Student: A phenylalanine on a loop of the regulatory protein VirG lies against this helical minibinder. How do mutations in the binder affect the fit?

The VirG target: MLEKLGRPHVLIVDDDPRIRQMLSRYLSEEGFRTSTAEDGAAMRNVLQKDAADIILLDLILPGDDGLALTQEIRQTAPDAGIIMLTGRNDTIDCVIGLEIGADDYMAKPFHLREVLARIRSLLRRVHHIREERNEADTQTFNFDGWLLDPGRRRLTAPDGRDVPLTSGEFDLLHVFVTHPQRVLKRDQLMGITKGRGWDAFDRSIDAQVVRLRKKVETDPKKPVLIKSVRGVGYVFAAEVKAGENSHQD

The starting binder: GPQQDYEDFLRDFDEMLDGEFADRRDLLRSLQRHFRRLRRILRKFVRRLREMLRDGSAEAMAEYERLVAVAAVAERYARDLKAEVEEQAYRLQ

The two are predicted to dock like this:
């Protein structure tokens, strides 16, 4: 009976009953609540009765304009994440969707595991899905006068100043801090950025380390915290002490 | 053209990320500014791709295939940048 009452609700809007059945079955087996709709009218009916966390919206629907429905959803259900399903990858439509508020896009045909991965990624971003609080989420870490707070995703310098990090920089630093004195291979570190793909924004591990060093090393050219291990990867050389006070506002 | 604009954007964005920020709000404002710039570049891609489709010649279609691949990469980049803007805005609250 301790099932989460906030199990994510995925609404599948597609006129193809095979697509609706396939996605509904797969996502239900993966722990989601699912609803289906064959058109915009059915979509509105479902949303009137039950809010959706994620809407998978076929761009091509008989009798409806998928881009117009996206705008409608953004206005009437602003907390819902929207993944547009397109027939063939059409970059023009993807750009238009970005302008009007779609959160992600997937071309048909798609792999079910890829759909699942995108849903999970979007839930984290749009709803900031919080796993039930555990010790790692409330655990702070101290190293060389720095304070890392994973619960708030915050880094505090020895002088007390908050140091802004991008999400990738934070995740990389968090991995280092949770594995002190261990040589981490580039392959292991690359896994941290896998969800962002190979796009230019998703920089090489070496470039991300250079940025981190600029923010946490006294002299980035002579690092003492994040050291290179030639031909292998990197090691976080500082002593890390676990803190217990992560509930400061 | 839009491809050159995108390459210039990438260089400028890298330089911005390599810089220092006074606080989270400063980082957020910088990310938002670059996202708006990238959106403008994407609109130029769309305009150029539509022109090539209307042209329809063998030469235009060959260039279309090359340019659409670049535009797809740029669109993915814009999606990731939007996600980062949203994350930083959330953390500021």

Tutor: That is the target's Phe201. All structures and binding effects here are model predictions, and experiments might disagree. Each design is compared with the parent sequence, meaning the best binder so far.

Student: Binder Val46, in helix 2, rests against the target's Val95. What does Val46Leu do?

Tutor: It is predicted to impair binding severely, and no reliable bound arrangement emerges. Leucine is also hydrophobic, so shape may be what matters here.

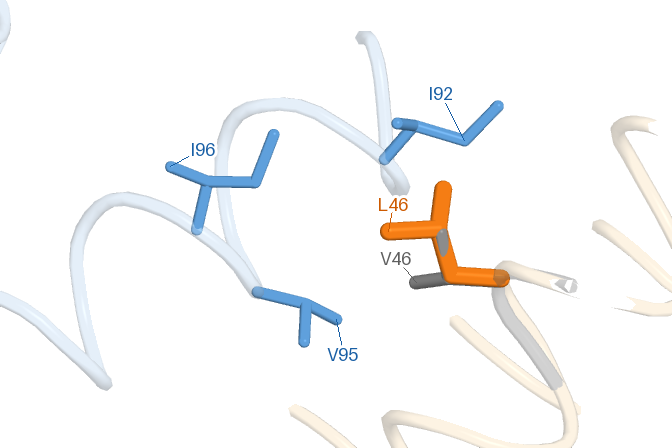
Val46Leu overlaid on the parent's pose, with the old side chain gray, the new one orange, and target Ile92, Val95 and Ile96 blue. Each close-up shows one of several predicted models, with close polar atoms joined by dashes; the text goes by what most predictions agree on, which may be fewer bonds.

Student: What about Arg24Lys with Arg43Glu? Arg24 hydrogen-bonds to the backbone of target Arg153, and Arg43 forms a salt bridge with target Glu99.

Tutor: The pair badly underperforms in silico, again without a dependable complex. Glu43 might repel Glu99, but either mutation could be responsible.

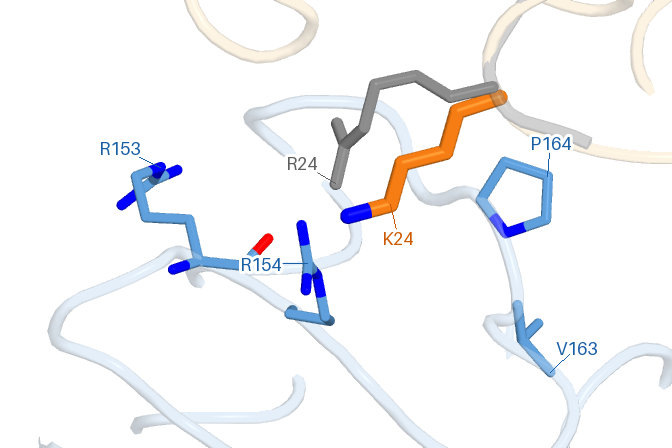
Arg24Lys overlaid on the parent's pose, beside target Arg153, Arg154 and Pro164.

Student: And Tyr77Phe with Arg91Leu, in helix 3? Tyr77 touches target Ala200 and Phe201, while Arg91 lies against target Arg153.

Tutor: Together they are predicted to improve binding, and both enter the parent sequence. Each new side chain keeps the same partners. Leucine removes a positive charge beside Arg153, and phenylalanine sheds a hydroxyl at a nonpolar contact. Either or both could help.

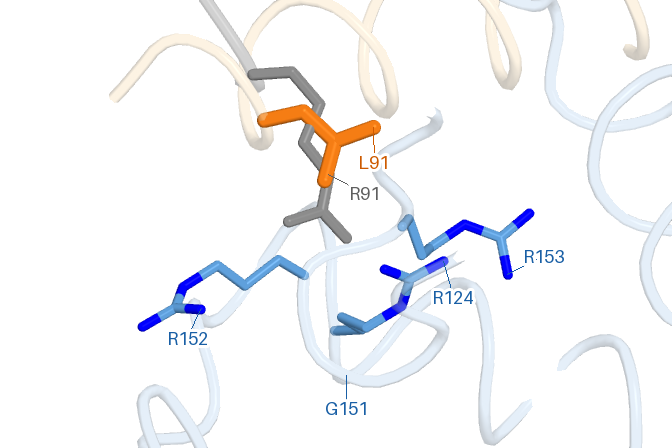
Arg91Leu beside target Arg124, Arg152 and Arg153.

Student: The binder's terminal Gln93 only grazes target His128. How does Gln93Met fare?

Tutor: It is predicted to be neutral and is not kept. Methionine finds no lasting contact, suggesting that this end contributes little.

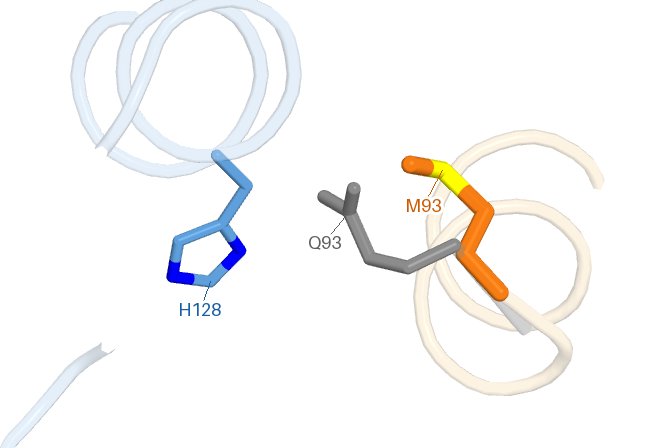
Gln93Met near target His128.

Student: Back at Val46 and its contact with target Val95, what about Val46Tyr?

Tutor: It underperforms in silico, so valine stays. Tyrosine reaches target Thr91, Ile92 and Val95, while binder Glu75 loses its contact with Val95. Valine's compact, branched shape may fit best, though size alone cannot explain why leucine fares worse than the larger tyrosine.

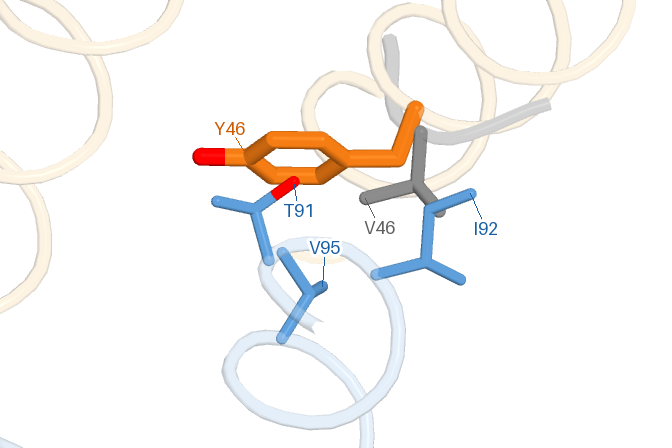
Val46Tyr with the parent overlaid on the new pose, beside target Thr91, Ile92 and Val95.

Student: Binder Arg43 pairs with target Glu99. What happens with Arg43Asn?

Tutor: The change is predicted to be neutral, and the parent sequence stands. Asparagine hardly reaches Glu99, so this salt bridge appears dispensable.

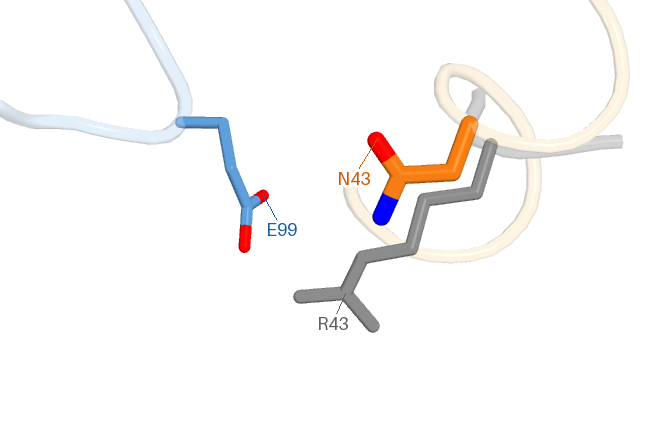
Arg43Asn near target Glu99.

Student: Binder Arg39, a helical turn away, also forms a salt bridge with Glu99. And Arg39Glu?

Tutor: That is predicted to be strongly deleterious. Glu39 makes only faint contact, the binder shifts, and its helix 3 loses some contacts with target Ala102 and Tyr105. Turning attraction into repulsion is the likely cause.

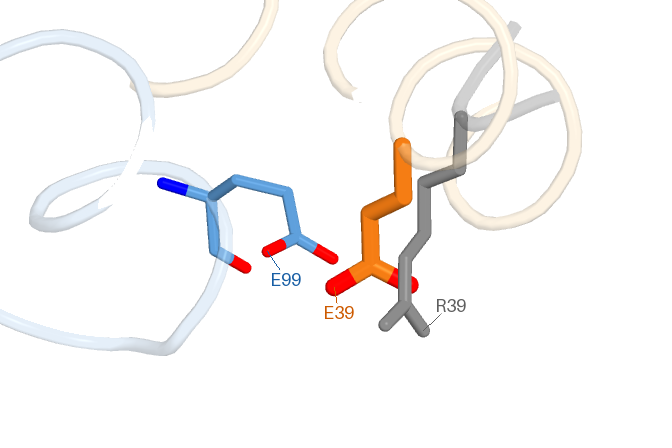
Arg39Glu near target Glu99.

Student: Arg50, further along helix 2, leans on target Ile92. What does Arg50Leu give?

Tutor: It is predicted to impair binding greatly, leaving no trustworthy placement for the binder. Leucine would seem to suit an isoleucine neighbor, so the contacts do not explain this.

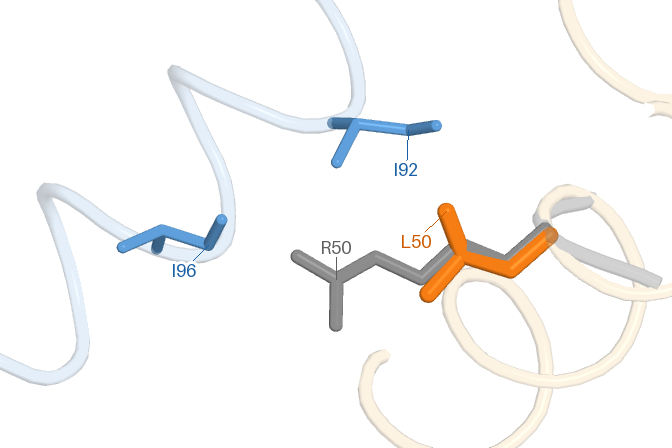
Arg50Leu overlaid on the parent's pose, beside target Ile92 and Ile96.

Student: In helix 3, Arg79 lies against target Asp104 and Tyr105 and hydrogen-bonds to the backbone of Cys94. What about Arg79Phe?

Tutor: It outperforms the parent sequence in silico and replaces it. The ring sits among target Leu98, Asp103, Asp104 and Tyr105. Binder Arg76 gains a salt bridge with Asp104, and binder Lys82 trades a hydrogen bond to the target backbone for contact with Leu98. Despite the nearby acids, this patch seems to reward aromatic packing, with a neighbor supplying the positive charge.

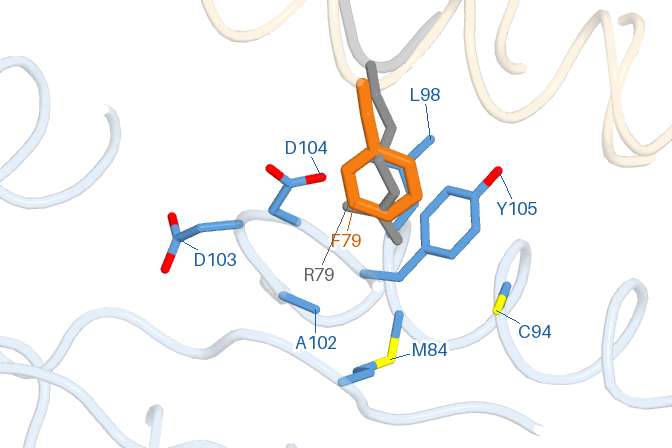
Arg79Phe among target Leu98, Asp103, Asp104 and Tyr105.

Student: Glu20, in a binder loop, just brushes target Lys214. Does Glu20Trp matter?

Tutor: It is predicted to be neutral, so glutamate remains. Tryptophan settles against target Arg161, a contact that apparently adds little.

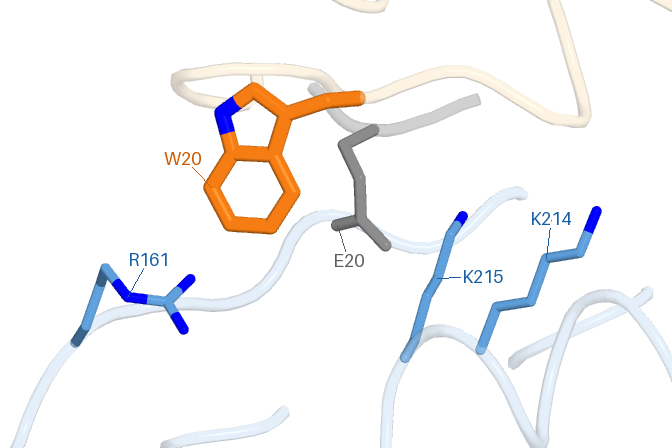
Glu20Trp near target Arg161, Lys214 and Lys215.

Student: Val68, in helix 3, touches target Thr91. How about Val68Asp?

Tutor: This is predicted to be beneficial and is carried forward. Aspartate hydrogen-bonds to Thr91, which binder Glu75 now touches too. Threonine's hydroxyl probably favors a polar partner here.

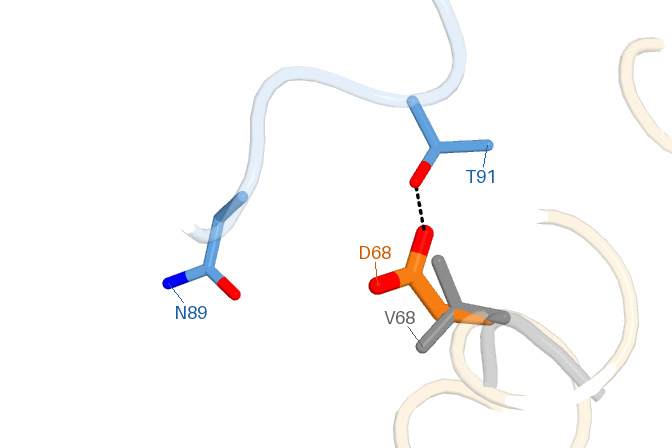
Val68Asp beside target Asn89 and Thr91.

Student: What of Phe21Val with Asp80Trp? Phe21, in a loop, skims target Pro164. Asp80 forms a salt bridge with target Arg118, touches Gly197 and Trp198, and hydrogen-bonds to the backbone of Ala200.

Tutor: The design underperforms in silico and is dropped. Val21 still only skims Pro164, while Trp80 exchanges the aspartate's contacts for packing against target Phe201. Losing those polar interactions is a plausible cause, but neither mutation is seen alone.

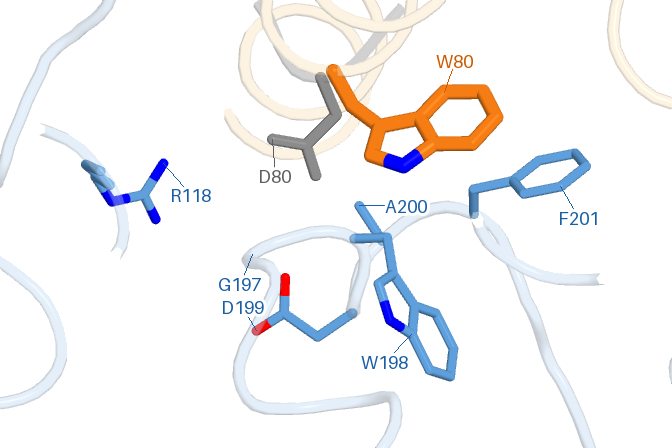
Asp80Trp near target Arg118, Trp198, Ala200 and Phe201.

Student: And Asp68Ala with Arg76Glu? Asp68 has its hydrogen bond to target Thr91. Arg76 pairs with target Asp104 and hydrogen-bonds to the backbone of Tyr105, close to the positive Arg118.

Tutor: The combination is predicted to impair binding, so neither is kept. Ala68 scarcely meets Thr91, and Glu76 retains only glancing contacts. Both positions lose polar bonds, and their shares of the damage cannot be separated.

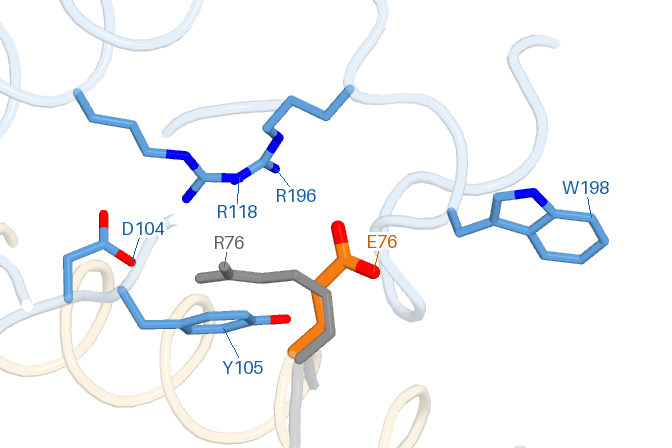
Arg76Glu near target Asp104, Tyr105, Arg118 and Arg196.

Student: Binder Glu75 touches target Thr91, Cys94 and Tyr105, with a hydrogen bond to the backbone of Val95. What does Glu75Val do?

Tutor: It is predicted to improve binding and joins the parent sequence. Valine nestles against Cys94, Val95 and Tyr105. Burying a charge is costly, so this largely nonpolar patch probably prefers a hydrophobic side chain.

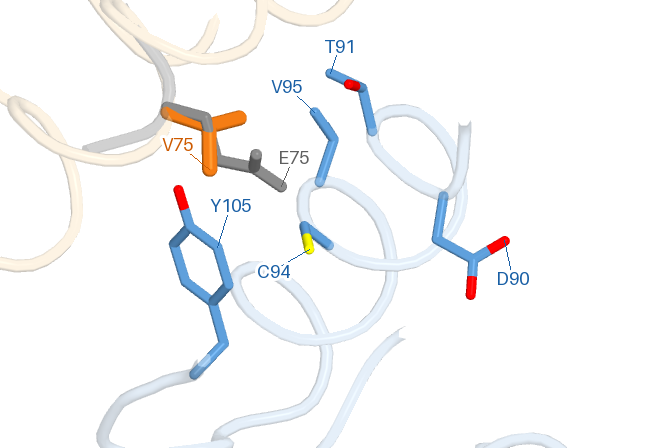
Glu75Val among target Thr91, Cys94, Val95 and Tyr105.

Student: Which design ranks highest overall?

Tutor: The one carrying Val68Asp, Glu75Val, Tyr77Phe, Arg79Phe and Arg91Leu, all in helix 3. It far outperforms the starting binder in silico.

Its sequence: GPQQDYEDFLRDFDEMLDGEFADRRDLLRSLQRHFRRLRRILRKFVRRLREMLRDGSAEAMAEYERLDAVAAVAVRFAFDLKAEVEEQAYLLQ

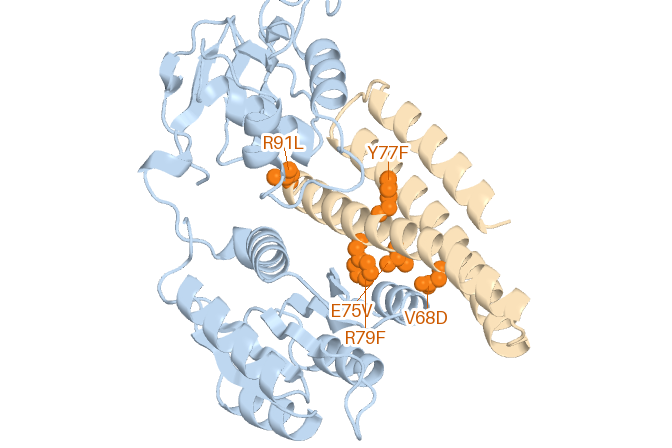
The whole final complex, with VirG pale blue, the binder pale orange, and side chains that differ from the start as orange spheres.

Student: So what does VirG want from a binder?

Tutor: Along helix 3, the predictions favor a small hydrophobic residue at 75 against target Cys94, Val95 and Tyr105, an aromatic ring at 79 against target Leu98 and Tyr105, and a hydrogen-bond acceptor at 68 for target Thr91. Phe77 and Leu91, facing target Phe201 and Arg153, are supported only as a pair. The polar contacts of binder Arg76 and Asp80 seem worth keeping, though that evidence also comes from double mutations.

On helix 2, they favor Val46 and Arg50 against target Val95 and Ile92, and Arg39 opposite target Glu99. Binder positions 20, 43 and 93 each tolerate a substitution without gain. The predictions argue against larger side chains at 46, leucine at 50, and a negative charge at 39.